Target, a COQ10 START domain-containing coenzyme Q-binding protein from Bdellovibrionota: MAQAEFHEVMDVDRDKLYAAITKYENYPEFVEGMKSVKVERVAPDRARVSYQVSMMKEISYTLEHKENASAGRVEWSLISSDSFKKNSGVWELKAAGRGKTDVRYSLELEFTFPVPGIILNRLVRGSLPSMVKGFVKRASR

Starting design, a 63-residue minibinder: MKHLTKEEKQDLVLDVARGLRKGGLSKELAFDLAYEFADDYTEDNEETKYNIIYAAYLVKAAD

Folding the sequences together gives this model.
Amino acid sequence: MAQAEFHEVMDVDRDKLYAAITKYENYPEFVEGMKSVKVERVAPDRARVSYQVSMMKEISYTLEHKENASAGRVEWSLISSDSFKKNSGVWELKAAGRGKTDVRYSLELEFTFPVPGIILNRLVRGSLPSMVKGFVKRASR
Amino acid sequence: MKHLTKEEKQDLVLDVARGLRKGGLSKELAFDLAYEFADDYTEDNEETKYNIIYAAYLVKAAD
């Protein structure tokens, strides 16, 4: 199991970043490898999102997202997957001055196959900046 | 357990790093991880090479 957190102030409006994160159906436009997204809105603040990713092979997983727009918070947890044993996390977004957002992002992953723990932890921790920057770029377009 | 020659280790590092770069890792991280794997490489953990590259893709997909 690997766990990592990102915490930086980013040059992006909070509401724009929140919108980019919660418009799951747009992910195929900018998330590398993302082929399709199916969104099932099960409550006004809760969406079950099924992702299809094509990298070395086709990967699918379904996450339940709990959204709180006023708090700038999006949480998720794993419903089902062919490759993840655990996939959960949280975005926490707070306005940090004009056009700036204090971004906290936490991720916890476990795979169905063995990966050396040191390598897995470094993969997860190392991936967060580029992933967050991708959403910031999307939100700023 | 068979020890790699210096040349064999370099080839392994390049092979792993290329896969990790395809998974979206920065050059620095990809090579750091490739060297870490190559330092512990044995014939028994060849599948681990595939798993590491696959994990890099999955970590990127998890976001």

The site is largely hydrophobic. Binder helix 3 lies along target I59, F111 and F113, beside the loop carrying M56 and K57. Binder helix 2 meets a target helix bearing I119, R122 and L123. All structures and binding effects here are computed, not measured.

## Step 1: E36I

Q: Does E36I in the binder hurt or help binding?

A: It is predicted to help, and is carried forward. In helix 2, E36 forms a salt bridge with target R122; isoleucine instead rests against I118, I119 and R122. Covering this greasy patch may be worth more than the charge pair.

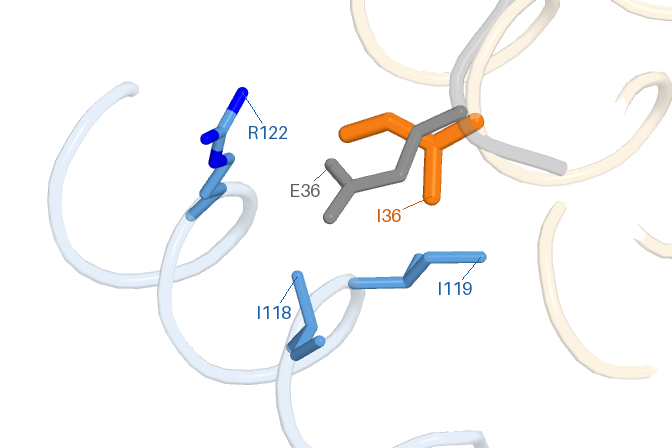
E36I, with the old side chain gray, the new one orange, and target I118, I119 and R122 blue. Throughout, dashed lines are the polar contacts of just the one model drawn; the text counts only contacts that most of the models share.

## Step 2: L33P

Q: Should L33P go into affinity maturation?

A: No; it severely undermines predicted binding. Binder L33 touches target I119, R122 and L123, whereas the variant cannot be placed reliably. Proline probably disrupts helix 2 while also removing leucine's packing.

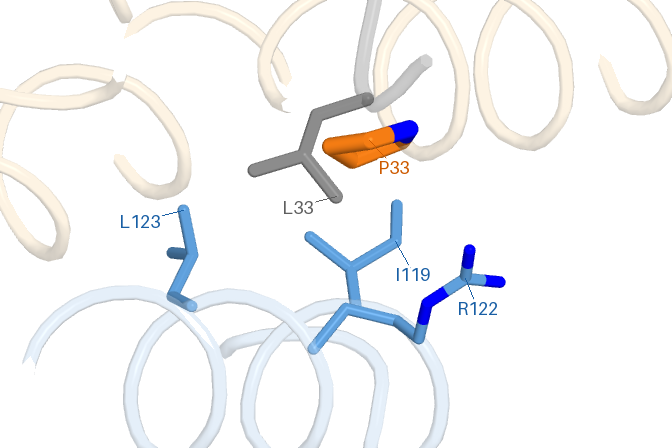
L33P beside target I119, R122 and L123.

## Step 3: Y54F and L58S

Q: Are Y54F and L58S together beneficial, detrimental or neutral?

A: Strongly detrimental, by prediction. In helix 3, Y54 hydrogen-bonds to target S83, and L58 nestles among target I59, F84, F111 and F113. The variant has no dependable binding mode; losing either the hydroxyl or the hydrophobic bulk could be responsible.

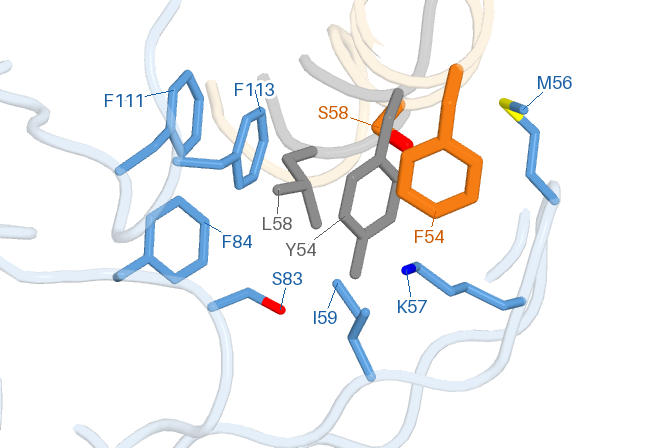
Y54F and L58S overlaid on the earlier pose, near target I59, S83, F84 and F113.

## Step 4: L33V and N51Y

Q: Would a variant with L33V and N51Y bind less well than the best design so far?

A: Yes, far less well in the prediction, which leaves its position uncertain. Valine shortens the reach toward target I119 and L123. Tyrosine replaces a helix 3 amide that hydrogen-bonds to the backbone of target P114. Either could matter.

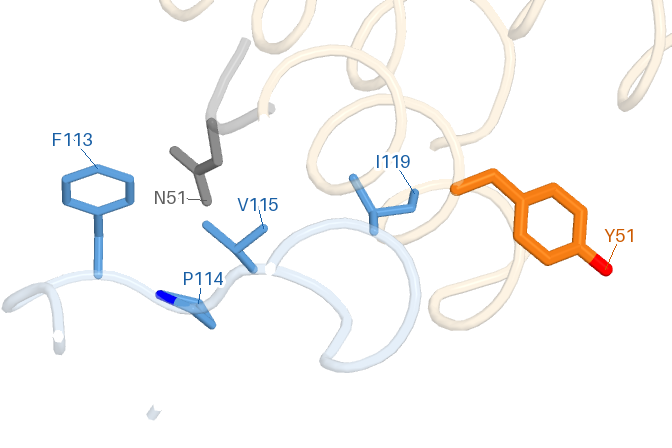
N51Y overlaid on the earlier pose, near target F113 and P114.

## Step 5: I36G

Q: Is I36G harmful or helpful to the complex?

A: Very harmful, as modelled, and no convincing complex emerges. Glycine has no side chain to cover target I118, I119 and R122, and its flexibility may loosen helix 2.

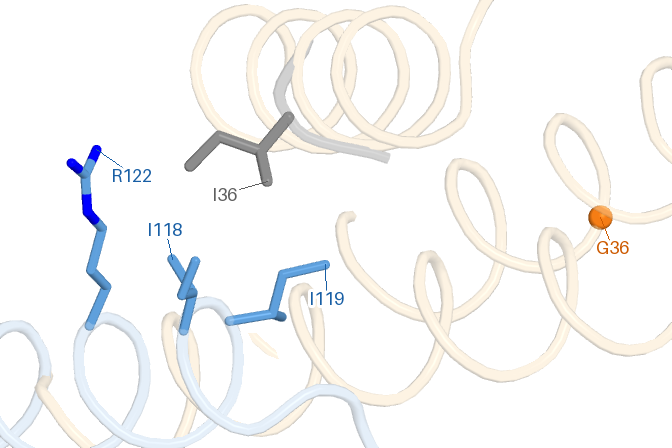
I36G overlaid on the earlier pose, near target I118, I119 and R122.

## Step 6: L29H and F37M

Q: Do L29H and F37M hurt or help binding?

A: They hurt predicted binding greatly, leaving the docking unclear. In helix 2, L29 touches target G126, while F37 only grazes target I119. These sparse contacts explain little, and the two effects cannot be separated.

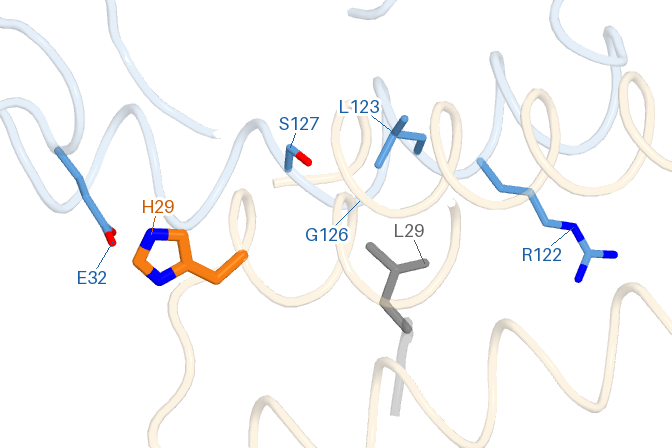
L29H overlaid on the earlier pose, near target L123, G126 and S127.

## Step 7: L29F and I53K

Q: Do L29F and I53K belong in affinity maturation?

A: No; expected binding falls sharply, with no trustworthy placement. Phenylalanine may crowd target G126, which leucine touches. Lysine puts a charge in helix 3 where isoleucine meets target M56. Neither edit is tested alone.

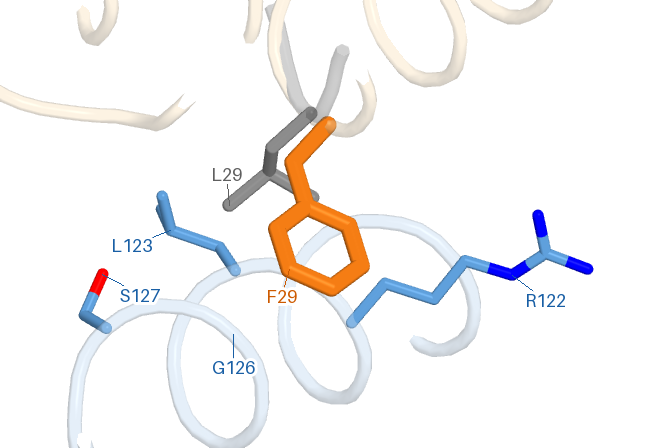
L29F overlaid on the earlier pose, near target R122, L123 and G126.

## Step 8: L25F and I52K

Q: Which label fits L25F with I52K: beneficial, detrimental or neutral?

A: Detrimental, by a large computed margin. Binder loop residue L25 leans on target L123, and I52 in helix 3 on target I119. The variant's fit is unresolved, perhaps because of added bulk, a charge against hydrophobic surface, or both.

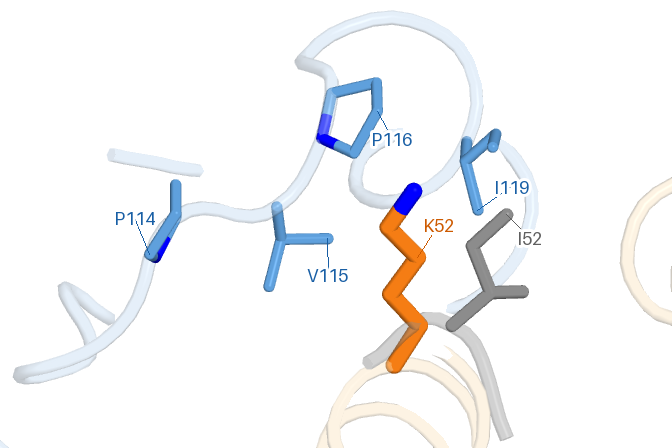
I52K beside target P116 and I119.

## Step 9: F37V

Q: Would the F37V variant bind less well than the best design so far?

A: Yes, it is predicted to bind far less well, without a clear orientation. The slight contact between binder F37 and target I119 does not explain this. The ring may instead support the binder's own fold.

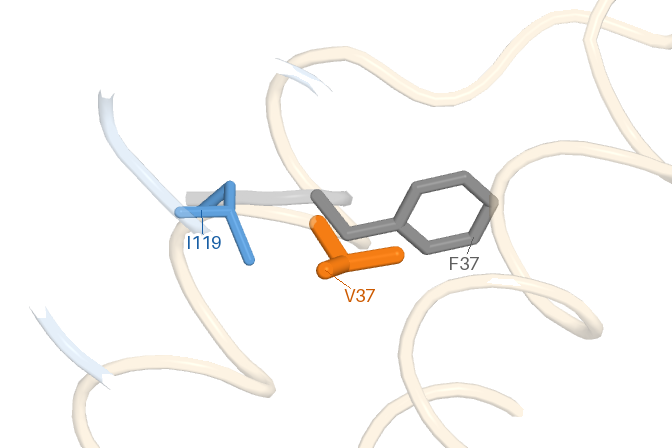
F37V beside target I119.

## Step 10: A56I

Q: Is A56I harmful or helpful to the complex?

A: The prediction is very harmful. In helix 3, A56 sits against target L123, and with isoleucine no reliable arrangement appears. There is probably too little room for a branched side chain.

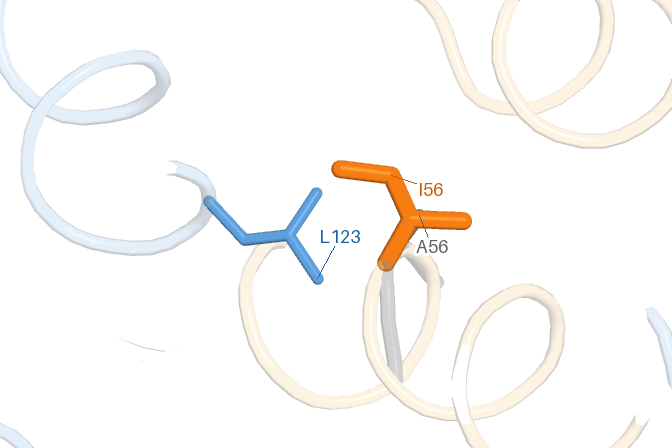
A56I beside target L123.

## Step 11: F37I and L58I

Q: Do F37I and L58I hurt or help binding?

A: They badly hurt modelled binding, and the placement becomes doubtful. Isoleucine branches closer to the backbone than leucine and may fit poorly among target I59, F84, F111 and F113. However, losing the binder's F37 ring could suffice, as step 9 suggests.

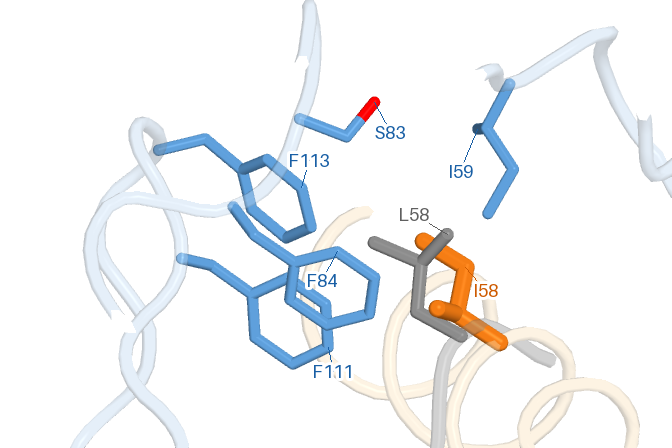
L58I beside target I59, F84, F111 and F113.

## Step 12: A56G and A62R

Q: Should A56G and A62R go into affinity maturation?

A: No; predicted binding is much weaker, with no credible docking. Glycine removes the methyl group touching target L123. In the binder's tail, arginine brings bulk and charge where alanine meets target L107 and L109. Both are plausible causes.

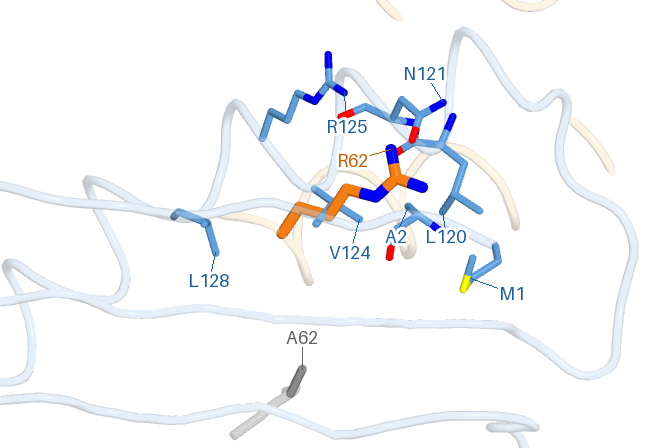
A62R overlaid on the earlier pose, near target V124, R125 and L128.

## Step 13: D63H

Q: Is D63H beneficial, detrimental or neutral?

A: Strongly beneficial in the prediction, so it joins E36I. At the binder's end, D63 hydrogen-bonds to target Y27 and makes a backbone hydrogen bond with target Y105. Histidine trades these for packing against Y27. A mostly neutral ring probably suits these aromatic surroundings better than a carboxylate, which is costly to bury.

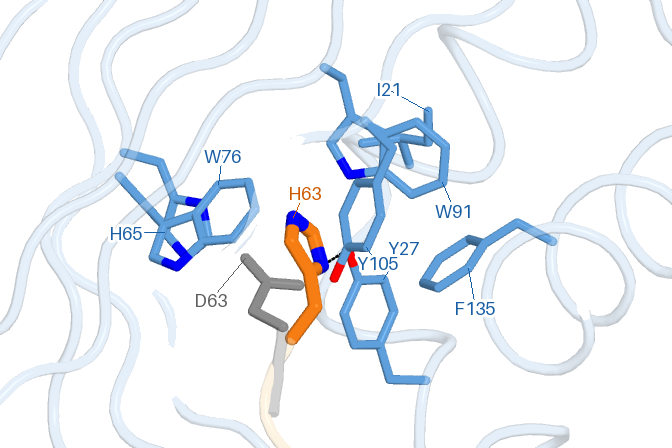
D63H among target Y27, W76, W91, Y105 and F135.

## Step 14: G23A and Y54E

Q: Would a variant with G23A and Y54E bind less well than the best design so far?

A: No, it is expected to bind better, and both edits are kept. Glutamate gives up tyrosine's contacts with target I59 and S83, still touches M56 and F113, and forms a salt bridge with K57. Binder position 23 makes no lasting target contact either way, though alanine may steady helix 1. The credit cannot be divided.

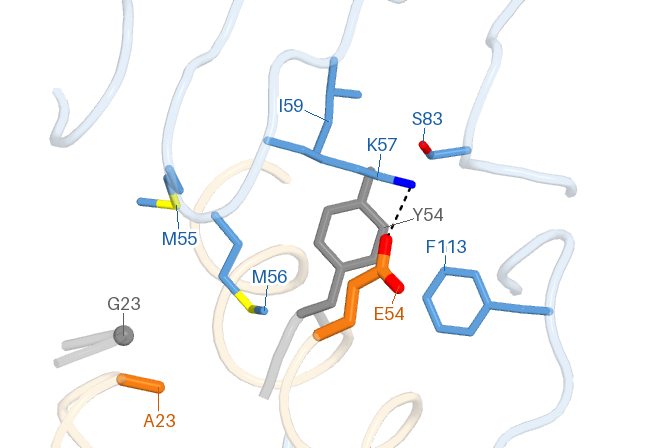
The Y54E and G23A variant, with target M56, K57, S83 and F113.

## Step 15: E54F

Q: Is E54F harmful or helpful to the complex?

A: Harmful, as computed. Phenylalanine lies against target M56, K57, I59 and F113 but cannot form the salt bridge. The charge pair with K57 seems more valuable than broader packing.

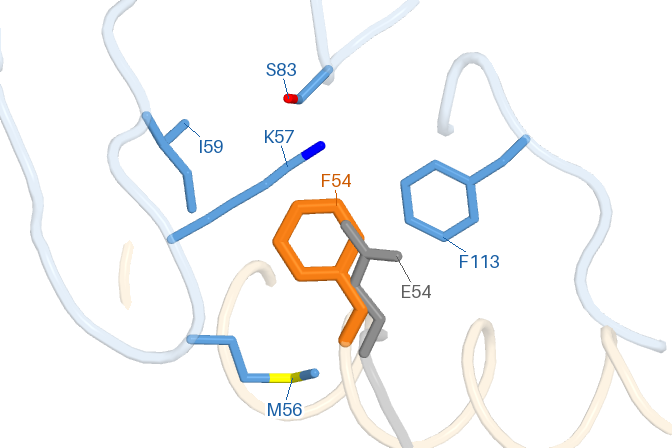
E54F beside target M56, K57, I59 and F113.

## Step 16: F37W and E54D

Q: Do F37W and E54D hurt or help binding?

A: They hurt predicted binding greatly. Aspartate still touches target F113 but loses M56 and the K57 salt bridge, probably because it is shorter. Tryptophan, like phenylalanine, only brushes target I119, yet could strain the binder's fold and share the blame.

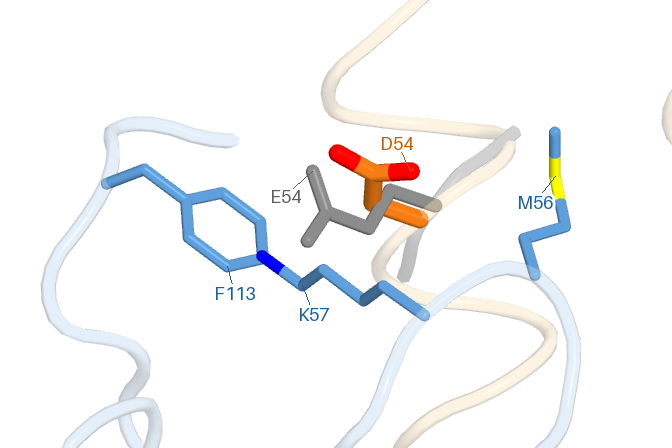
E54D beside target M56, K57 and F113.

## Step 17: E54R

Q: Should E54R go into affinity maturation?

A: No; it weakens modelled binding. Arginine retains the contact with target F113 but loses M56 and the salt bridge. Its positive charge is likely unwelcome beside target K57.

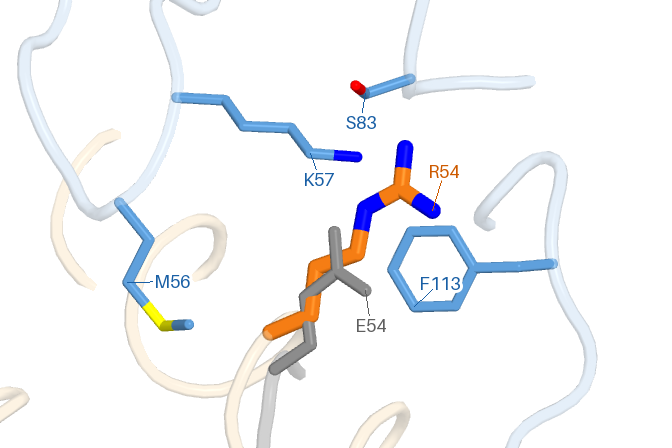
E54R beside target M56, K57 and F113.

## What the predictions favor

The best design overall carries G23A, E36I, Y54E and D63H, and is predicted to bind far better than the start: MKHLTKEEKQDLVLDVARGLRKAGLSKELAFDLAYIFADDYTEDNEETKYNIIEAAYLVKAAH

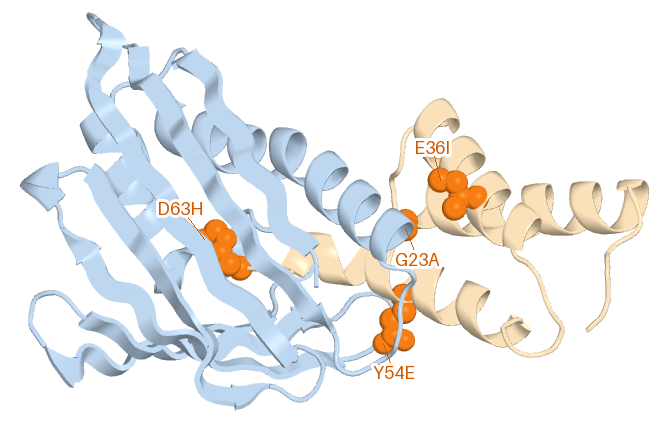
The final complex, with the target pale blue, the binder pale orange and the side chains that differ from the start as orange spheres.

The predictions favor a hydrophobic face with a few well-placed polar groups. Binder L33, I36 and I52 cover target I119, while binder L58 and V59 meet target F111. Single edits support leucine at binder position 33, isoleucine at 36, phenylalanine at 37, a small alanine at 56, and histidine over aspartate at 63. At 54, glutamate is preferred, apparently for having both the charge and the reach to pair with target K57.

They disfavor proline at 33, glycine at 36, valine at 37, bulk at 56, and phenylalanine or arginine at 54. More tentatively, since these edits come in pairs, they argue for keeping binder N51 and L58 and avoiding positive charges at 52, 53 and 62, which face hydrophobic parts of the target.